Biochemist: The target is the bacterial small ribosomal subunit protein bS16: MVKIRLKRMGAKKRPFYRVVVADSRSPRDGRFIEEIGTYDPLAEPAAIQINTERALHWLETGAQPSDTARSLLRKAGVMREFHERRAGRNSQ

The starting nanobody, numbered sequentially along its chain, is: QVQLVESGGGLVQAEGSLRLSCLVSGDTSGAAYIGWYRQAPGKQREFVARIFWDGSIEYADSVRGRFTISKDNSKKTLYLQMGSLQPEDTAVYYCRLKFIDSYWGQGTQVTVSS

Structure prediction before any mutation:
Amino acid sequence: MVKIRLKRMGAKKRPFYRVVVADSRSPRDGRFIEEIGTYDPLAEPAAIQINTERALHWLETGAQPSDTARSLLRKAGVMREFHERRAGRNSQ
Amino acid sequence: QVQLVESGGGLVQAEGSLRLSCLVSGDTSGAAYIGWYRQAPGKQREFVARIFWDGSIEYADSVRGRFTISKDNSKKTLYLQMGSLQPEDTAVYYCRLKFIDSYWGQGTQVTVSS
């Protein structure tokens, strides 16, 4: 199973996250398939950057976002676009 | 969803001590920090203390040396140990989780009598 999750980075008092796609069987210390975005939780408001095209690709192939990743994707408009594409495809 | 519930407020004499608790529920993965803010009557809410997810701690200058922030991950509880309390510390104390959005508790009243 492929997951979309956060990978923690940043310096002391400067948390910063990469939004990554990884195989669920991969070790936690481990490798990921692709970075699709970033998340700076210290910004006011929090700064979220998502490569929408890549995120949509992975969602359409069945990747499962963690709760936090899903919230980031929703905030970035990706979840709405994903659901709209699936609804349009099913209306044929 | 994340929920924050503060407790431990009350009335205390100047130079006294008090310990506040903030019970945290929900998934906090990806949060930047958790901390305490306070709001005195007629004033803006102000920062008191916070713990970053790397374990680093930060205090407002007005409380440094008198207050100690800590957390117990097994109890999912954030603490604020307040010592050498002064009437100027009188406020509603709020727990804050800085996340995609900020989550706030309902607050707990601390009143320091002279």
């Amino acid at each position: 199973m492929v997951k979309i999750r956060l990978k923690r980075m940043g310096a002391k008092k400067r948390p910063f996250y990469r939004v990554v796609v990884a195989d669920s069987r991969s070790p936690r210390d481990g490798r990921f398939i692709e970075e699709i975005g970033t998340y700076d939780p210290l910004a006011e408001p929090a700064a979220i950057q998502i490569n929408t095209e890549r995120a949509l690709h992975w969602l359409e192939t069945g990747a499962q976002p963690s709760d936090t990743a899903r919230s980031l994707l929703r905030k970035a408009g990706v979840m709405r676009e994903f659901h709209e594409r699936r609804a349009g495809r099913n209306s044929q | 969803q994340v929920q924050l519930v503060e407790s431990g407020g009350g009335l205390v004499q100047a130079e006294g001590s008090l310990r506040l608790s903030c019970l945290v529920s929900g998934d906090t993965s990806g949060a930047a920090y958790i901390g305490w803010y306070r709001q005195a009557p007629g004033k803006q809410r102000e920062f008191v203390a916070r713990i970053f997810w790397d374990g680093s701690i930060e205090y407002a200058d007005s409380v440094r040396g008198r207050f100690t922030i800590s957390k117990d991950n097994s109890k999912k509880t954030l603490y604020l140990q307040m010592g050498s309390l002064q009437p100027e510390d009188t406020a509603v104390y709020y727990c804050r989780l800085k996340f995609i959005d900020s989550y706030w508790g309902q607050g707990t009243q601390v009143t320091v009598s002279s």

Structural biologist: All structures and binding outcomes here are computed predictions, not measurements.

Biochemist: Rank the mutant with leucine in place of Phe52, in the nanobody's CDR2, against the starting design. Which is predicted to bind more strongly?

Structural biologist: The starting design, which remains the parent. Phe52 rests against the target's Lys13, whereas the leucine mutant yields no reliable complex. A flat ring may suit lysine's long hydrocarbon stem better than a branched chain does.

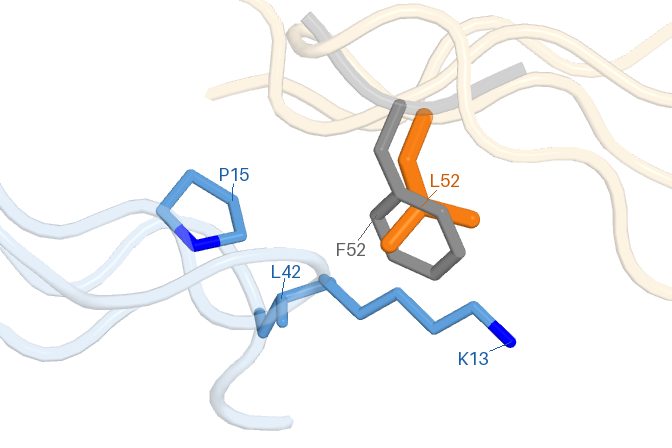
Leucine in place of Phe52 near the target's Lys13, Pro15 and Leu42, with the old side chain gray, the new one orange and target residues blue. Throughout, dashed lines are the polar contacts of just the one model drawn; the description keeps to bonds found in a majority of the models.

Biochemist: Is aspartate in place of Trp53, also in CDR2, predicted to weaken binding?

Structural biologist: No, to strengthen it, and this mutant becomes the parent. Tryptophan only grazes the target's Arg8 and Tyr17. Aspartate forms a salt bridge with Arg8, hydrogen-bonds to Tyr17 and sits against Pro15. This patch seems to reward complementary charge over bulk.

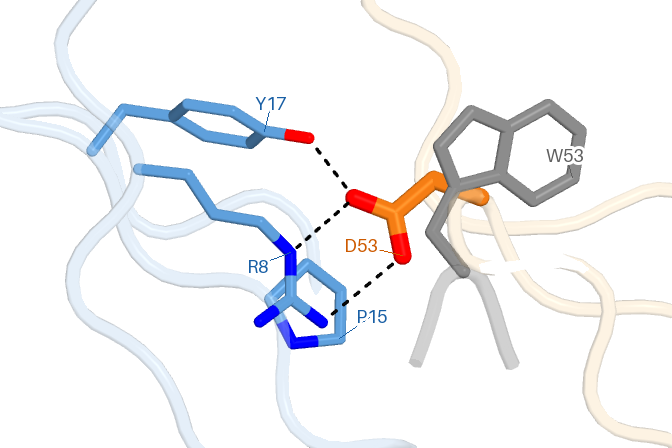
Aspartate in place of Trp53, with the target's Arg8, Pro15 and Tyr17.

Biochemist: Is glutamate in place of Asp101, in CDR3, a predicted upgrade or downgrade?

Structural biologist: Neither, so the parent stays. Both acids form a salt bridge with the target's Lys75, whose flexible side chain can probably accommodate either length.

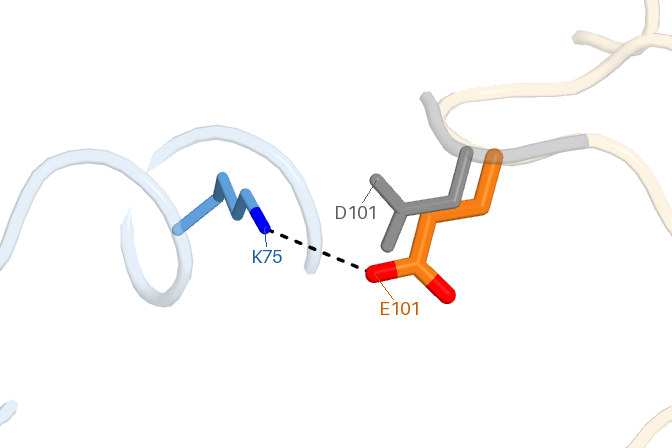
Glutamate in place of Asp101, with the target's Lys75.

Biochemist: How does isoleucine in place of Ala32, in CDR1, rank against the parent?

Structural biologist: The parent is predicted to bind far more strongly. Alanine nestles against the target's Pro41, and with isoleucine no dependable binding arrangement emerges. There may be room for little more than a methyl group.

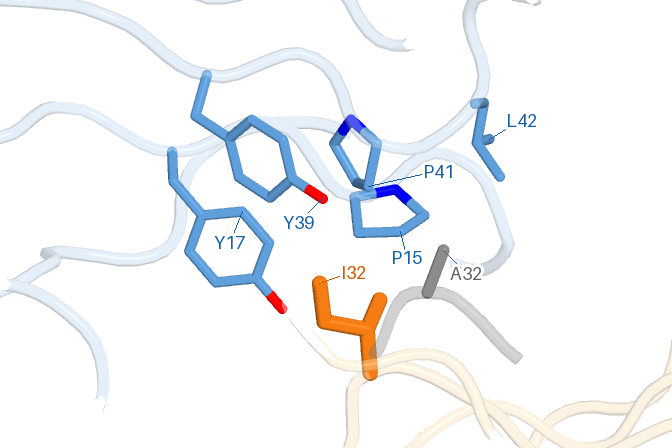
Isoleucine in place of Ala32, near the target's Pro15, Tyr17, Tyr39, Pro41 and Leu42.

Biochemist: Take methionine in place of Ala31, in CDR1, together with glutamate in place of Asp101. Does that bind less well?

Structural biologist: No, it is predicted to bind better, and both mutations carry forward. Ala31 has no consistent contact, while methionine brushes the target's Pro15, Tyr17 and Pro41. Glu101 keeps the bridge to the target's Lys75. Since glutamate alone made no difference, methionine probably supplies the gain, perhaps by lightly covering those nonpolar surfaces.

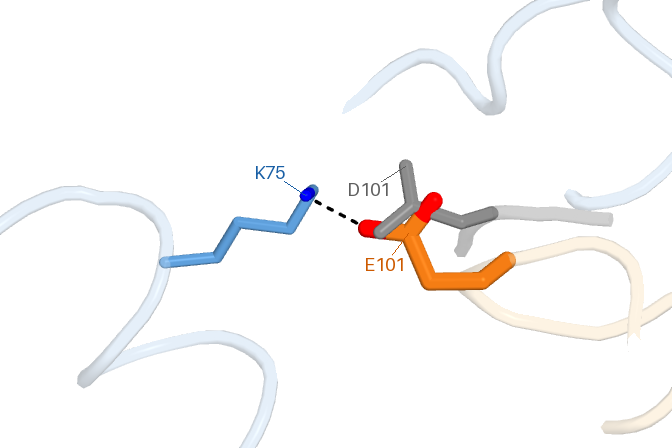
Glutamate in place of Asp101 in the double mutant, with the target's Lys75.

Biochemist: Is isoleucine in place of Thr28, in CDR1, an upgrade or a downgrade?

Structural biologist: A predicted upgrade, making this the new parent. Neither residue touches the target consistently, so the contacts don't explain it.

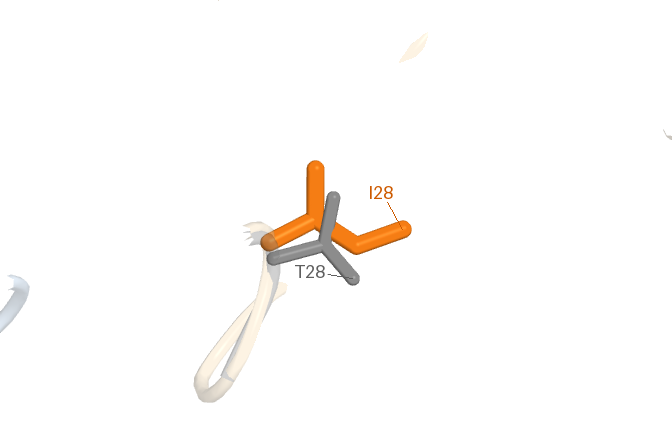
Isoleucine in place of Thr28, with no target residue close enough to draw.

Biochemist: Rank tryptophan in place of Asp54, in CDR2, combined with valine in place of Lys98, in CDR3.

Structural biologist: The parent is far ahead in predicted binding, and the mutant has no trustworthy complex. In the parent, Asp54 forms a salt bridge with the target's Arg8, lies against Lys12 and hydrogen-bonds to Lys13's backbone. The nanobody's Lys98 hydrogen-bonds to the target's backbone at Pro41 and Ala43 and leans on Glu44. Both replacements remove charged hydrogen-bonding groups, and either could be responsible.

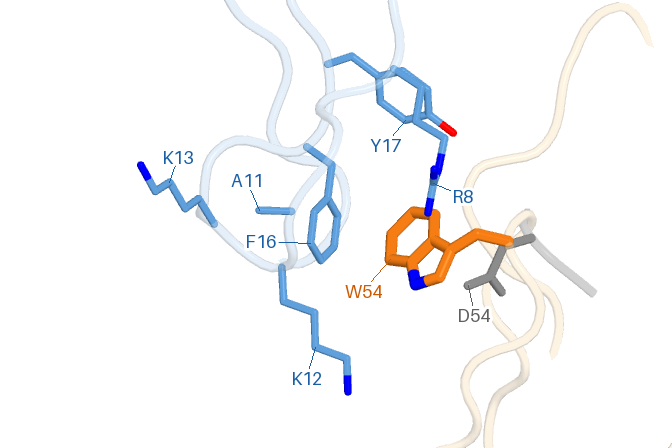
Tryptophan in place of Asp54, near target residues including Arg8, Lys12 and Lys13.

Biochemist: Does tyrosine in place of Phe52 bind less well than the parent?

Structural biologist: No, just as well by prediction, and the parent stays. Either ring lies against the target's Lys13. Given the leucine result, the aromatic face seems to matter, while the hydroxyl adds nothing evident.

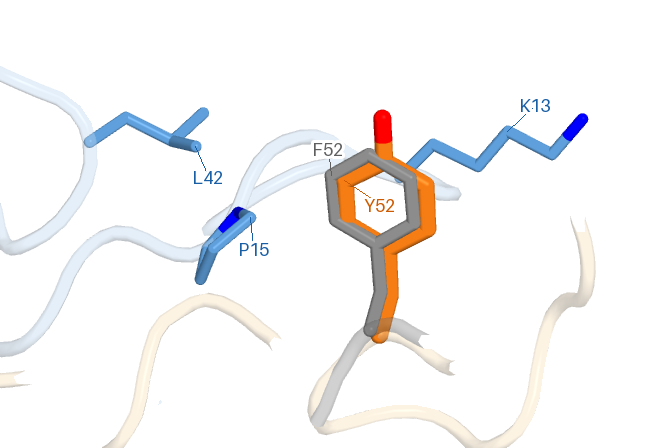
Tyrosine in place of Phe52, with the target's Lys13, Pro15 and Leu42.

Biochemist: Is histidine in place of Lys98, on its own, an upgrade or a downgrade?

Structural biologist: A large predicted downgrade. Histidine keeps the hydrogen bond to the target's Pro41 backbone and the contact with Glu44, but loses the bond to Ala43. Shorter and mostly uncharged, it probably cannot match lysine's amine, which can serve two backbone carbonyls at once.

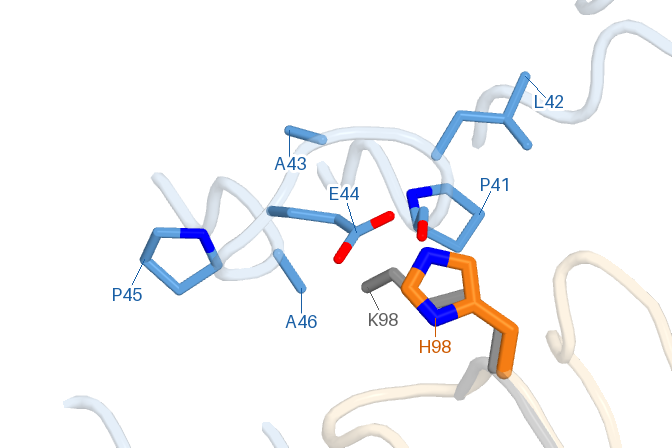
Histidine in place of Lys98, beside the target's stretch from Pro41 to Ala46.

Biochemist: Which binds more strongly, the parent or the mutant with phenylalanine in place of Asp53?

Structural biologist: The parent, as modelled. Phenylalanine contacts the target's Arg8, Arg14 and Pro15, but forfeits the salt bridge and the hydrogen bond to Tyr17. The nanobody's Asp54 also loses its bridge to Arg8, and its Ile57 a backbone hydrogen bond to Lys13, although Met31 gains one to Tyr17. As with tryptophan, a ring seems a poor substitute for the acid.

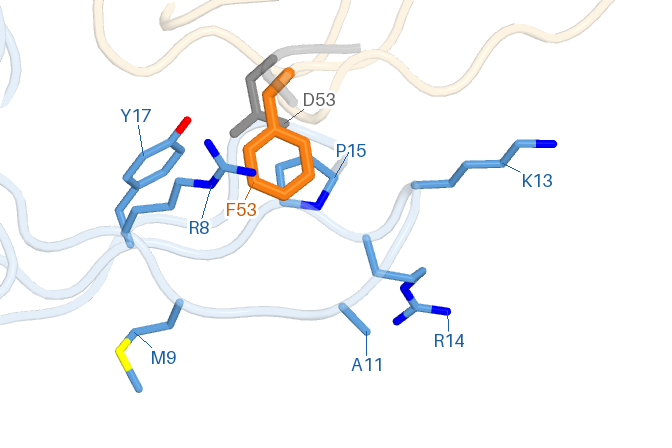
Phenylalanine in place of Asp53, near target residues including Arg8, Arg14, Pro15 and Tyr17.

Biochemist: Does tryptophan in place of Ala32 bind less well?

Structural biologist: Yes, far less well in the prediction. Alanine fits against the target's Pro41 and Leu42, while the tryptophan mutant has no credible placement. With isoleucine, that suggests a tight size limit.

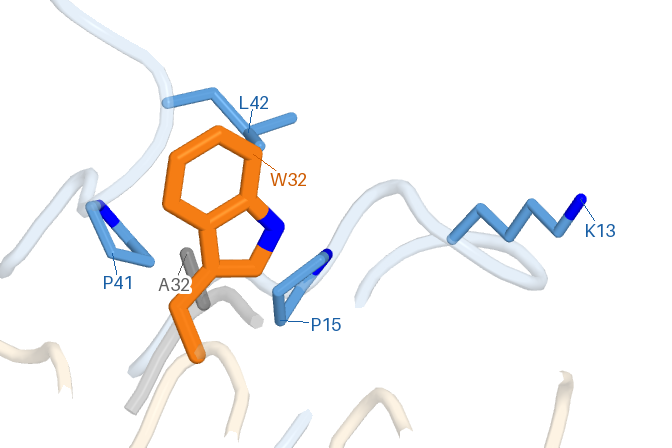
Tryptophan in place of Ala32, near the target's Lys13, Pro15, Pro41 and Leu42.

Biochemist: Upgrade or downgrade for leucine in place of Phe99, in CDR3?

Structural biologist: A predicted downgrade. The ring's contact with the target's Thr68 disappears. Leu99 gains a backbone hydrogen bond to the target's Tyr39, and Met31 one to its Tyr17, but these apparently don't compensate for the lost packing.

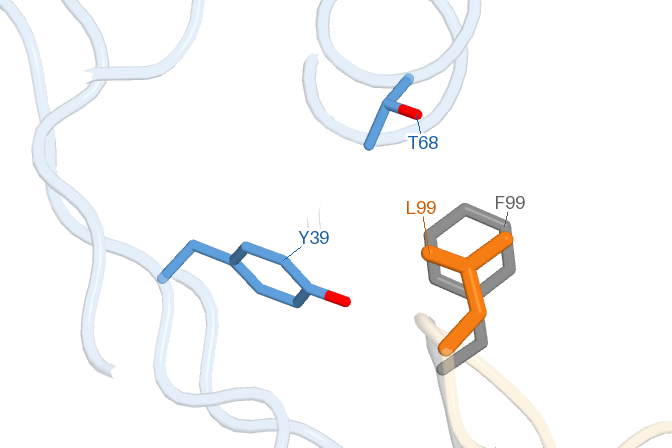
Leucine in place of Phe99, with the target's Tyr39 and Thr68.

Biochemist: Rank valine in place of Gly30, in CDR1, against the parent.

Structural biologist: The parent is expected to bind far more strongly. Glycine's backbone hydrogen-bonds to the target's Tyr39; valine touches Thr68 instead. The nanobody's Ser29 loses its hydrogen bond to Thr68, and Ala32 its contact with Leu42, though Phe52 and Phe99 pick up contacts. A branched side chain probably displaces a loop that needs to lie close.

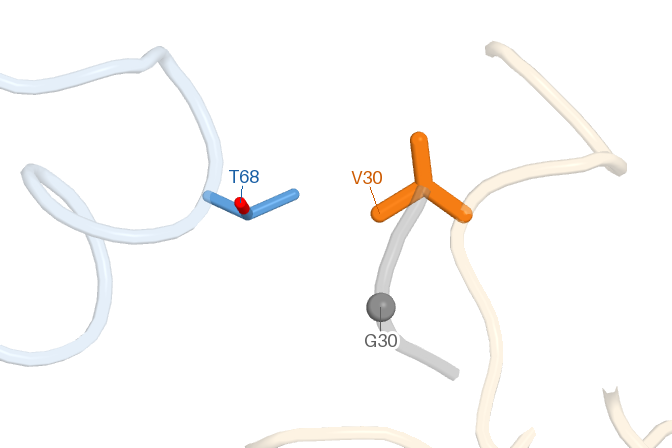
Valine in place of Gly30 near the target's Thr68, with the old binder laid onto the new pose.

Biochemist: Does phenylalanine in place of Met31 bind less well?

Structural biologist: Yes, according to the prediction. It still skims the target's Pro15 and Tyr17 but misses Pro41. Flexible methionine may follow the surface better, though such faint contacts make that tentative.

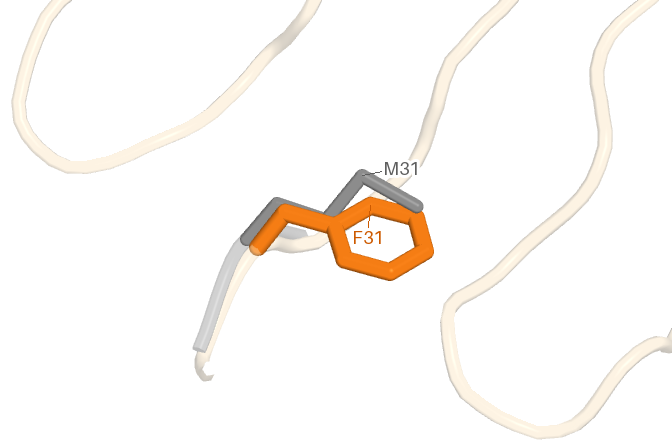
Phenylalanine in place of Met31, with no target residue close enough to draw.

Biochemist: Is asparagine in place of Ser29, in CDR1, an upgrade or a downgrade?

Structural biologist: A large downgrade in predicted binding. Serine's backbone hydrogen bond to the target's Thr68 gives way to a glancing contact. The larger side chain may keep the backbone from settling into position.

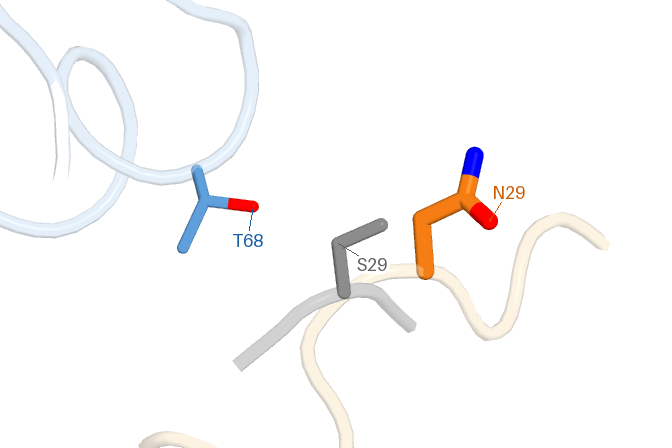
Asparagine in place of Ser29, with the target's Thr68.

Biochemist: How does lysine in place of Asp27, in CDR1, rank against the parent?

Structural biologist: Far below it in predicted binding. Asp27 sits near the target's Asp67, so reversing its charge looks attractive, yet lysine hardly reaches that acid. The nanobody's Gly30 loses its bond to Tyr39, Ala32 its contact with Leu42, and Lys98 its contact with Glu44. Phe52 and Phe99 gain contacts, but the shifted interface seems a poorer fit.

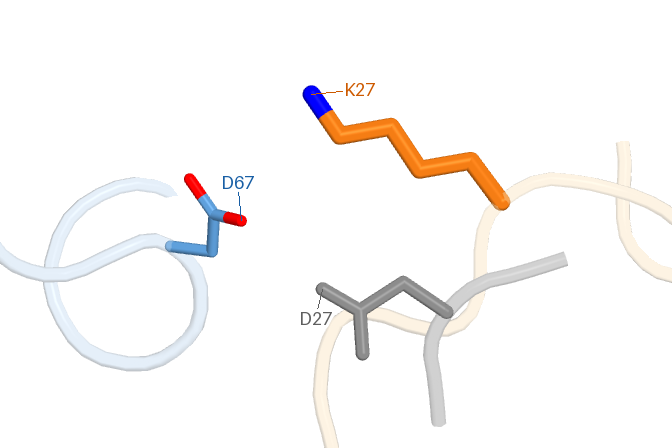
Lysine in place of Asp27 near the target's Asp67, with the old binder laid onto the new pose.

Biochemist: Does histidine in place of Asp27, plus tryptophan in place of Ile57 in CDR2, bind less well?

Structural biologist: Yes, far less well as computed. Histidine only grazes the target's Asp67, and tryptophan keeps the backbone hydrogen bond to its Lys13. Despite new contacts elsewhere, the nanobody's Gly30, Ala32 and Asp53 let go of Tyr39, Leu42 and Pro15, respectively. This partly echoes the lysine mutant, but neither mutation can be singled out.

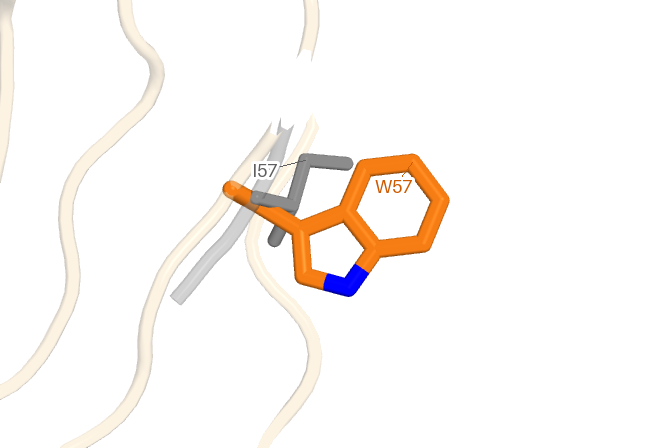
Tryptophan in place of Ile57, with no target residue close enough to draw.

Biochemist: Upgrade or downgrade for glutamine in place of Glu58, in CDR2?

Structural biologist: A predicted downgrade. Glutamate lightly touches the target's Lys13, whereas glutamine makes no lasting contact. Even a loosely placed negative charge may help beside this basic loop.

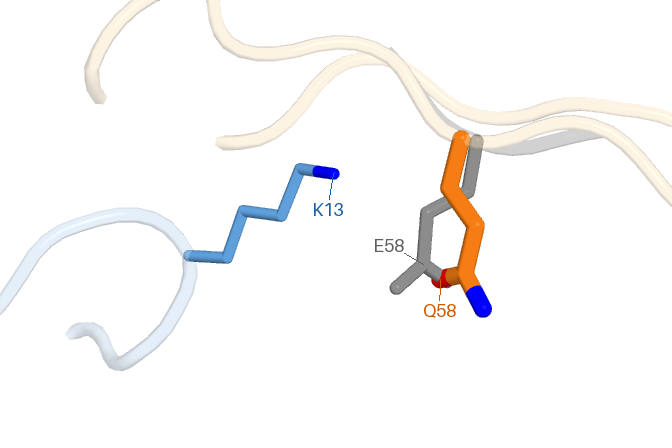
Glutamine in place of Glu58, with the target's Lys13.

Biochemist: Which design is best overall?

Structural biologist: The one carrying Ile28, Met31, Asp53 and Glu101. Its modelled interface is confident, and it is predicted to bind far better than the start: QVQLVESGGGLVQAEGSLRLSCLVSGDISGMAYIGWYRQAPGKQREFVARIFDDGSIEYADSVRGRFTISKDNSKKTLYLQMGSLQPEDTAVYYCRLKFIESYWGQGTQVTVSS

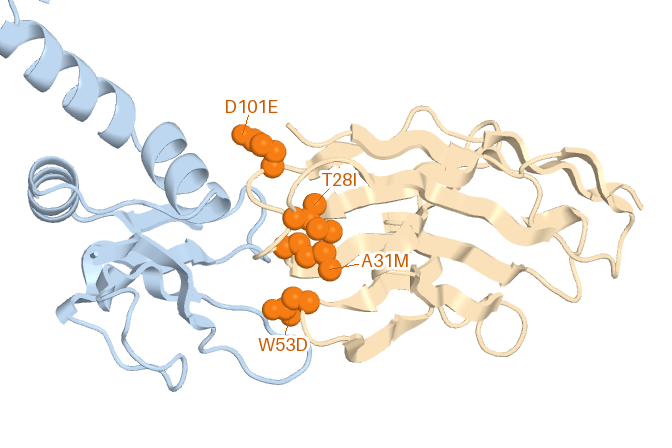
The final complex, with the target pale blue, the nanobody pale orange and side chains that differ from the start as orange spheres.

Biochemist: So what does this target want from a binder?

Structural biologist: The predictions favor an acidic CDR2 facing the target's Arg8, Lys12 and Lys13, with Asp53, Asp54 and Glu58 alongside an aromatic ring at 52. In CDR3, they favor Lys98 for the target's backbone at Pro41 and Ala43, Phe99 against Thr68, and either acid at 101 for Lys75. The nanobody's Arg96 pairs with Glu44, and its Ile100 lies against Tyr39, Leu72 and Lys75, though neither is varied here.

In CDR1, they favor small residues at 29, 30 and 32, close to the target's Thr68, Tyr39 and Pro41, with flexible methionine at 31 and, for unclear reasons, isoleucine at 28. They disfavor enlarging those small residues, trading Asp53 for a ring, swapping either contacting phenylalanine for leucine, and reversing Asp27's charge merely because an acid lies nearby.